How does a small protein hold a surface where hydrophobic side chains lie among long, positively charged ones, and where helices sit beside a strand with backbone groups to pair? That is the problem posed by this site on DNA-directed RNA polymerase subunit omega, from the Terrabacteria group.

The target sequence: MMVKPSLDDLLKKVDSPYTLAIAAARRARMLNEGAEPLLEYEGKKPVSHALEEIYAGKITIKRSNREGIK

The starting minibinder, 87 residues long: PSLLEFLNMPAGRRIMRRVLELLEEHPEAFDSDEAMERLALEAVRDAERHYRDPIRAFAGSPEALARRLMRQIMRDLDSGAFAPEPQ

Folding the sequences together gives this model.
């Protein structure tokens, strides 16, 4: 049985919830526009699929400003 | 503190957790400032159940915080900040 990762588990893989949300949102939009999925998933909503990709370590998040604090 | 610093504090983490949950149900917010602002306001009001004083001290009102959050999110979505990179 496939177990969906919790949001708390996903937060352990990133420095900040904001960064996670933006990366997931951007990836979900890319998937909606036809980007190739990095994991094989059935019928999942784009945001959920994007979170799975981040959890599995298939996606890194590039920070454009240092640490995002300021 | 800056907005991003606030979002890493307990109140902000609660807000962003809720934003993620809401985006799962309402992906139309990706393409509409109005929809994103409404979503952000719902997340802020949810966090106020436990963090009213920090939220009010930081932003003055939940509406003001929601608008600031929406503007930051939409700016970052447009600019390529925090780009997901396949491994």
């Amino acid at each position: 049985m496939m177990v969906k990762p919790s949001l708390d588990d996903l937060l352990k893989k990133v420095d900040s919830p904001y960064t996670l949300a933006i990366a997931a949102a951007r990836r979900a939009r890319m998937l909606n526009e036809g980007a190739e999925p990095l994991l094989e998933y059935e019928g999942k909503k784009p945001v959920s699929h994007a979170l799975e990709e981040i959890y599995a370590g298939k996606i890194t998040i590039k920070r454009s400003n240092r640490e995002g604090i300021k | 503190p800056s907005l991003l610093e606030f979002l890493n504090m307990p109140a902000g983490r609660r807000i962003m957790r809720r934003v993620l949950e809401l985006l799962e149900e309402h992906p139309e917010a990706f393409d509409s400032d109005e929809a994103m602002e409404r979503l952000a306001l719902e997340a802020v009001r949810d966090a106020e159940r436990h963090y009213r004083d920090p939220i009010r001290a930081f932003a003055g009102s939940p509406e003001a915080l929601a608008r600031r959050l929406m503007r930051q999110i939409m700016r970052d979505l447009d600019s390529g900040a925090f780009a997901p990179e396949p491994q």

Nothing here has been assayed: the structures and all effects on binding are a model's predictions. Each design makes a mutation in the binder and is compared with the parent sequence, meaning the best one so far.

## Design 1: D31->Y

What happens when a small acid in helix 3 becomes a large aromatic residue, D31->Y?

Result: The mutation is predicted to be advantageous and enters the parent sequence. D31 only grazes target R29, whereas tyrosine lies against it and hydrogen-bonds to target E33. A ring with a polar tip plausibly suits both neighbors.

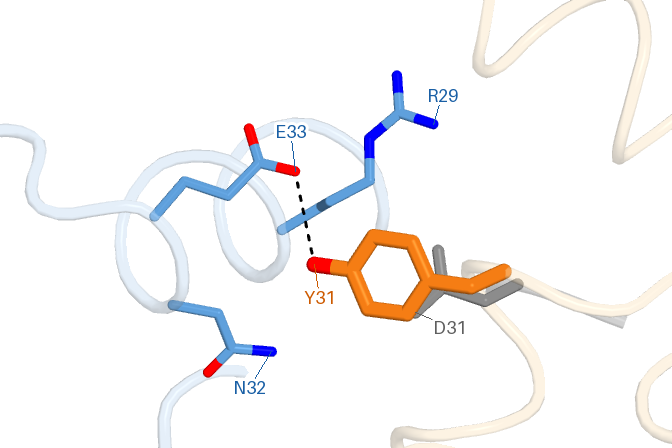
D31->Y beside target R29, N32 and E33, with the old side chain gray, the new one orange and target residues blue. Dashes in these pictures mark polar contacts in a single prediction; the discussion ignores those that don't recur across predictions.

## Design 2: E85->L

Can the binder's strand trade a charge for a hydrocarbon, E85->L?

Result: The swap is predicted to be tolerated, and the parent sequence stands. E85 hydrogen-bonds through its backbone to target T60 and forms a salt bridge with target K62. Leucine instead rests against both, so packing may offset the lost polar bonds.

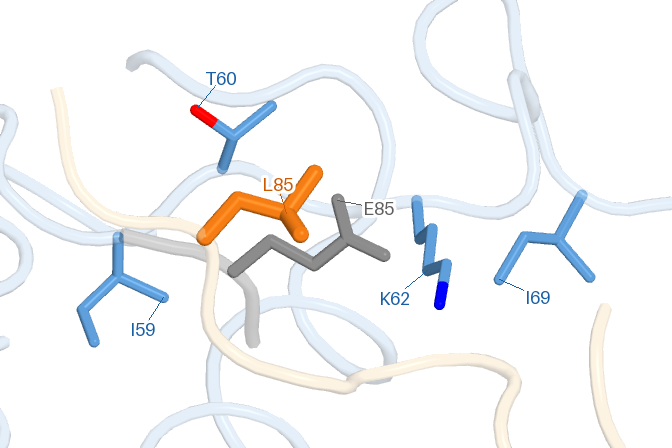
E85->L with target I59, T60, K62 and I69.

## Design 3: Y31->E

How does a longer acid than the original aspartate fare, with Y31->E?

Result: The calculation disfavors it. Glutamate gives up tyrosine's contacts with target R29 and E33 and finds no lasting partner. A negative charge near the arginine is apparently no substitute.

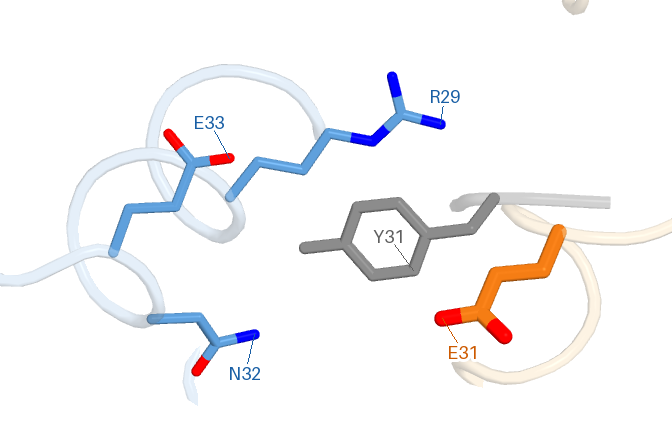
Y31->E with target R29, N32 and E33.

## Design 4: F30->W

What does a larger ring system do in helix 3, with F30->W?

Result: It is predicted to be damaging. F30 touches target A25, A28 and R29, while tryptophan leaves A25 and reaches target N32. The extra bulk may keep it from settling against the target helix.

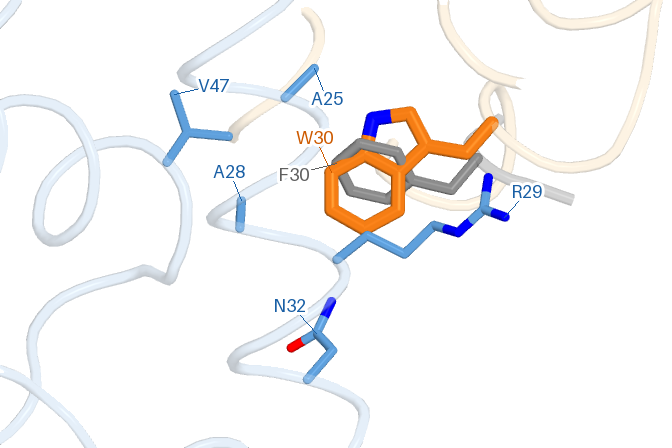
F30->W among target A25, A28, R29, N32 and V47.

## Design 5: P84->L

Does it matter if a rigid proline in the strand becomes flexible, P84->L?

Result: The calculation shows no real preference, so proline stays. Both residues contact target R26 and I59, and leucine exchanges target R27 for A23, seemingly an even trade.

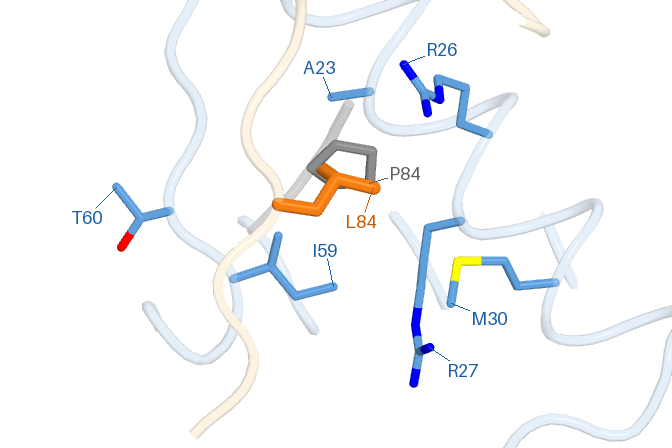
P84->L near target A23, R26, R27 and I59.

## Design 6: L7->V

What follows from trimming a carbon in the binder's first helix, L7->V?

Result: Valine is predicted to be tolerated, but is not carried forward. Like leucine, it leans on target Y18, suggesting that either aliphatic side chain can reach this ring.

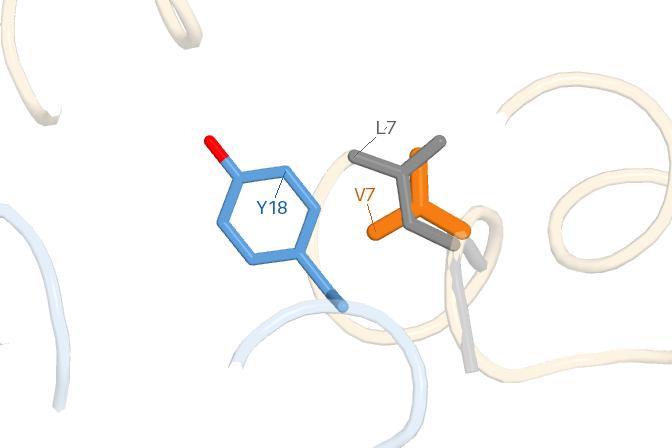
L7->V beside target Y18.

## Design 7: E25->Q

Suppose helix 2 loses a charge with little change of shape: what does E25->Q do?

Result: The predicted effect is neutral, and E25 remains. Its salt bridge to target K45 disappears, and glutamine makes no stable contact in its place. Such ion pairs often contribute little because water competes for both charges, which may apply here.

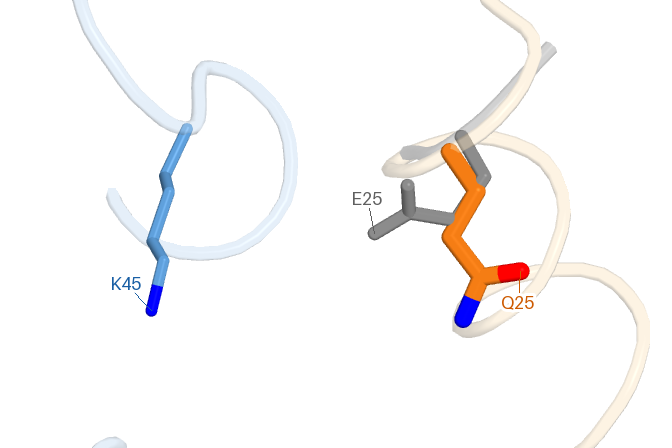
E25->Q beside target K45.

## Design 8: Y31->F

What if position 31 keeps its ring and sheds its hydroxyl, Y31->F?

Result: This design is disfavored by the calculation. Phenylalanine still meets target R29 but cannot hydrogen-bond to target E33. Since both acids also trail tyrosine, the position seems to benefit from ring and hydroxyl together.

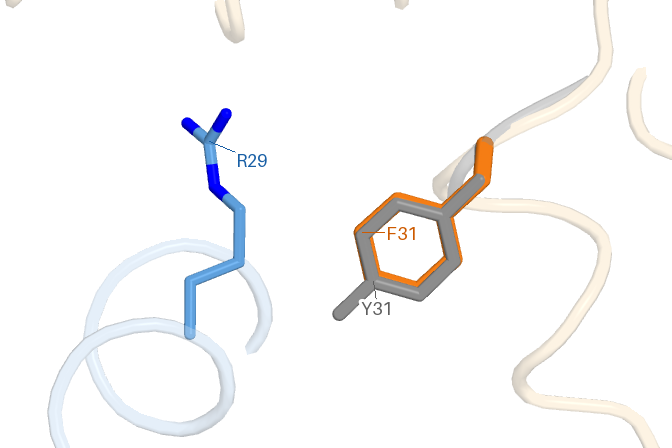
Y31->F near target R29, with the old binder superimposed on the new pose.

## Design 9: E25->D

How does a shorter acid do in helix 2, with E25->D?

Result: It is predicted to be tolerated, leaving the parent sequence unchanged. Aspartate preserves the salt bridge to target K45. Glutamine does about as well without one, so this pairing appears dispensable.

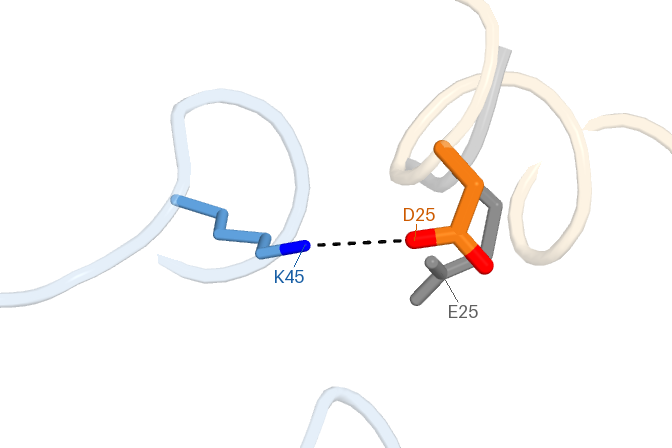
E25->D beside target K45.

## Design 10: A83->S

Does adding a hydroxyl to the strand, A83->S, make a difference?

Result: The calculation rates the two about equally, and alanine is kept. Either residue pairs with target K62 through a hydrogen bond between backbones, which probably explains why the small side-chain change matters so little.

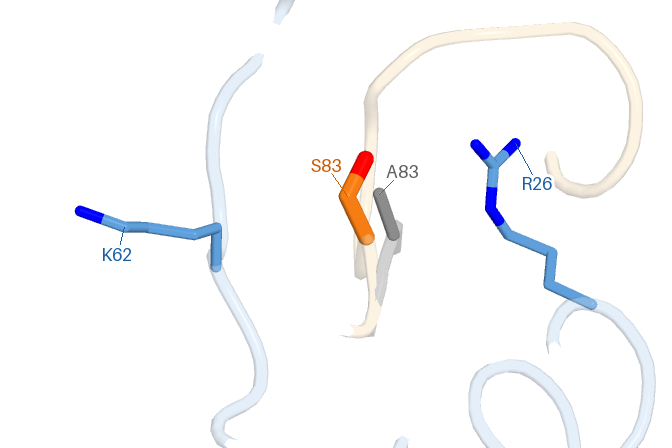
A83->S with target R26 and K62.

## Design 11: L23->V

What comes of shortening a leucine in helix 2, L23->V?

Result: The mutation is predicted to be damaging. L23 only brushes target A25 and V47, and valine retains just the light touch on V47. Such faint contacts hardly explain the outcome. Valine branches close to the backbone and suits helices less well, which may contribute.

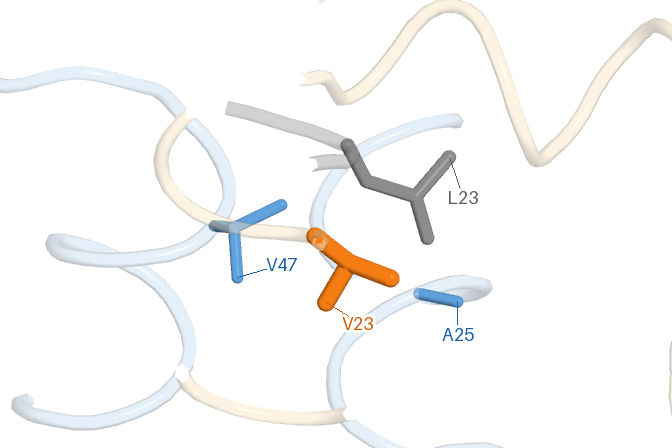
L23->V with target A25 and V47.

## Design 12: F30->L

How does helix 3 respond when an aromatic side chain becomes aliphatic, F30->L?

Result: Leucine is favored by the calculation and joins the parent sequence. It keeps the contacts with target A25 and R29, drops A28, and adds a backbone hydrogen bond to R29. Meanwhile binder L20 gains contact with target L20 and L51. With tryptophan behind phenylalanine and leucine ahead, less bulk here may let the helices seat better.

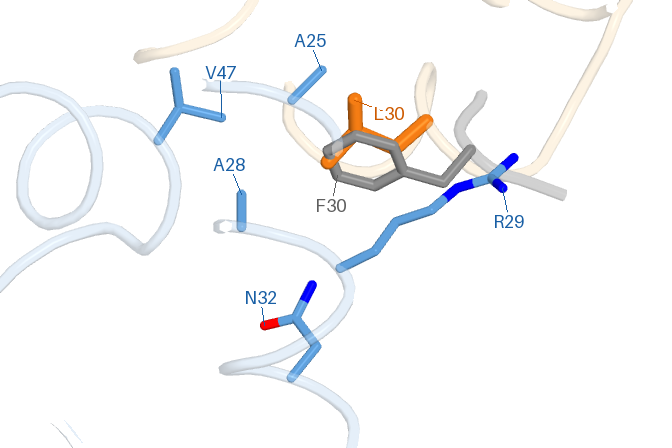
F30->L among target A25, A28, R29, N32 and V47.

## Design 13: A81->Y

What happens when the loop before the strand receives a large side chain, A81->Y?

Result: The change is predicted to be tolerated, and is not adopted. A81 makes a backbone hydrogen bond to target R26. Tyrosine instead lies along target R63 and R66, its backbone pairing with that of target S64. New contacts need not bring a net gain.

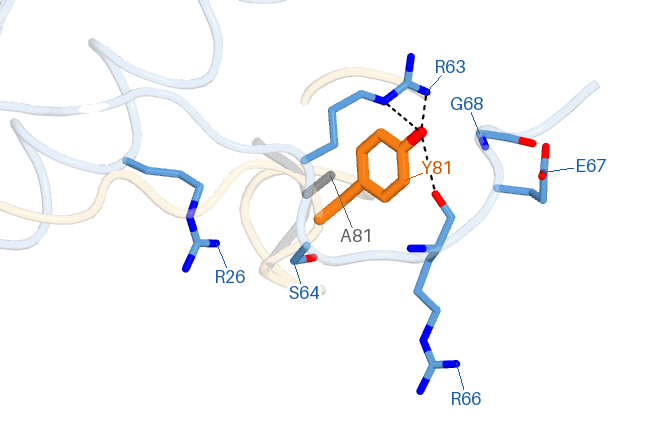
A81->Y near target R26, R63, S64 and R66.

## Design 14: R13->D

What does reversing a charge in helix 2 do, with R13->D?

Result: The reversal is predicted to be advantageous and is carried forward. Arginine rests against target P17, which aspartate scarcely reaches, so the contacts do not explain the gain. Longer-range electrostatics or an effect on the binder's own helix are possibilities.

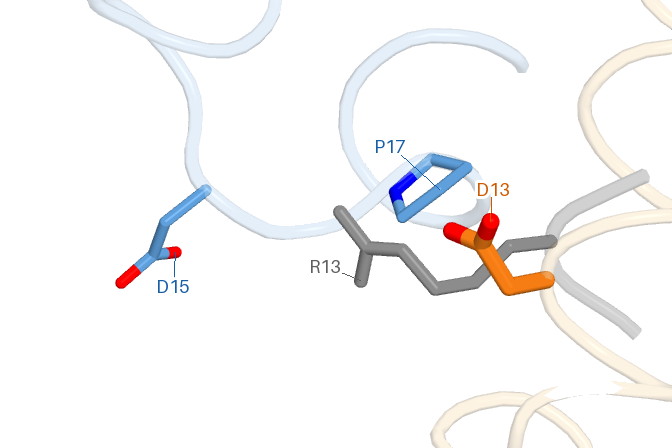
R13->D with target D15 and P17.

## Design 15: P86->I

Can a branched side chain replace the proline near the binder's end, P86->I?

Result: The calculation is indifferent, so proline remains. Both residues sit against target L38, which seems to accept either nonpolar partner.

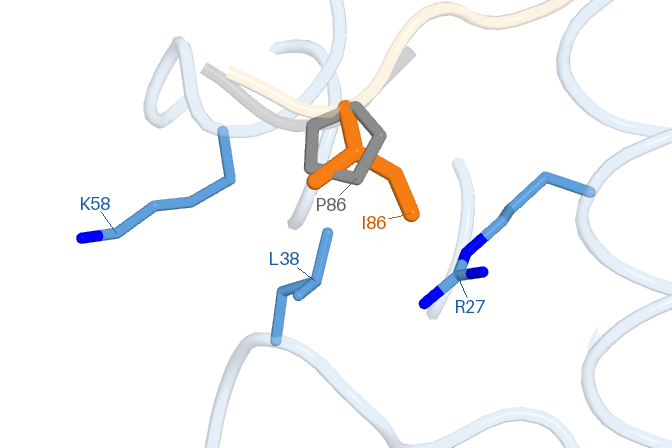
P86->I with target R27, L38 and K58.

## Design 16: F82->A

What if a strand residue is cut back to a methyl group, F82->A?

Result: This is predicted to be severely damaging. F82 nestles among Y18, T19 and I22 of a target helix and I61 and R63 of the target strand, while alanine holds none of them. The ring likely anchors the binder where these two elements meet.

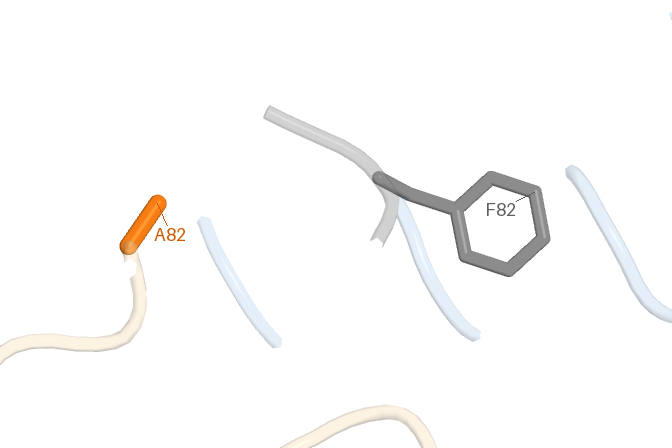
F82->A, with the old binder superimposed on the new pose and no target residue near enough to draw.

## What the predictions favor

The best design overall is design 14, which carries R13->D/F30->L/D31->Y and is strongly favored over the start by the calculation.

Its sequence: PSLLEFLNMPAGDRIMRRVLELLEEHPEALYSDEAMERLALEAVRDAERHYRDPIRAFAGSPEALARRLMRQIMRDLDSGAFAPEPQ

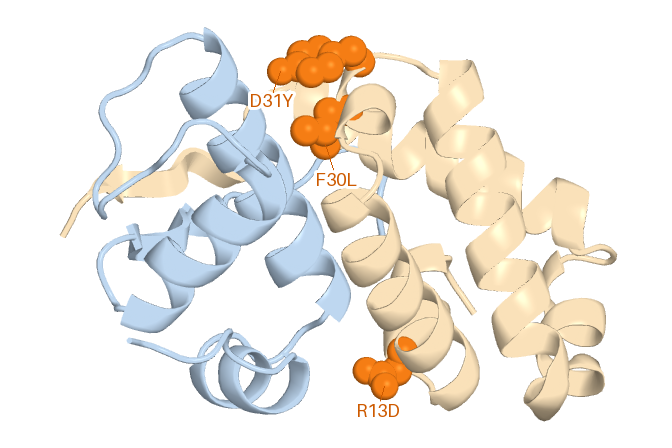
The final complex, with the target pale blue, the binder pale orange and the side chains of R13->D/F30->L/D31->Y as orange spheres.

So what does this target want from a binder? In the modelled interface, binder L7, M16, I73 and D76 gather around target Y18, binder L20 and L77 cover further hydrophobic surface, and binder E24 hydrogen-bonds to target S48. Binder positions 83, 85 and 87 pair their backbones with target K62, T60 and K58. The substitutions tried at 83 through 86 make little difference, as do those at 7, 25 and 81.

The predictions favor phenylalanine's large ring at binder position 82, tyrosine's ring and hydroxyl at 31, leucine at 23 and 30, and aspartate over arginine at 13. They argue against tryptophan at 30, valine at 23, an acid or a bare ring at 31 and, above all, stripping the ring from 82.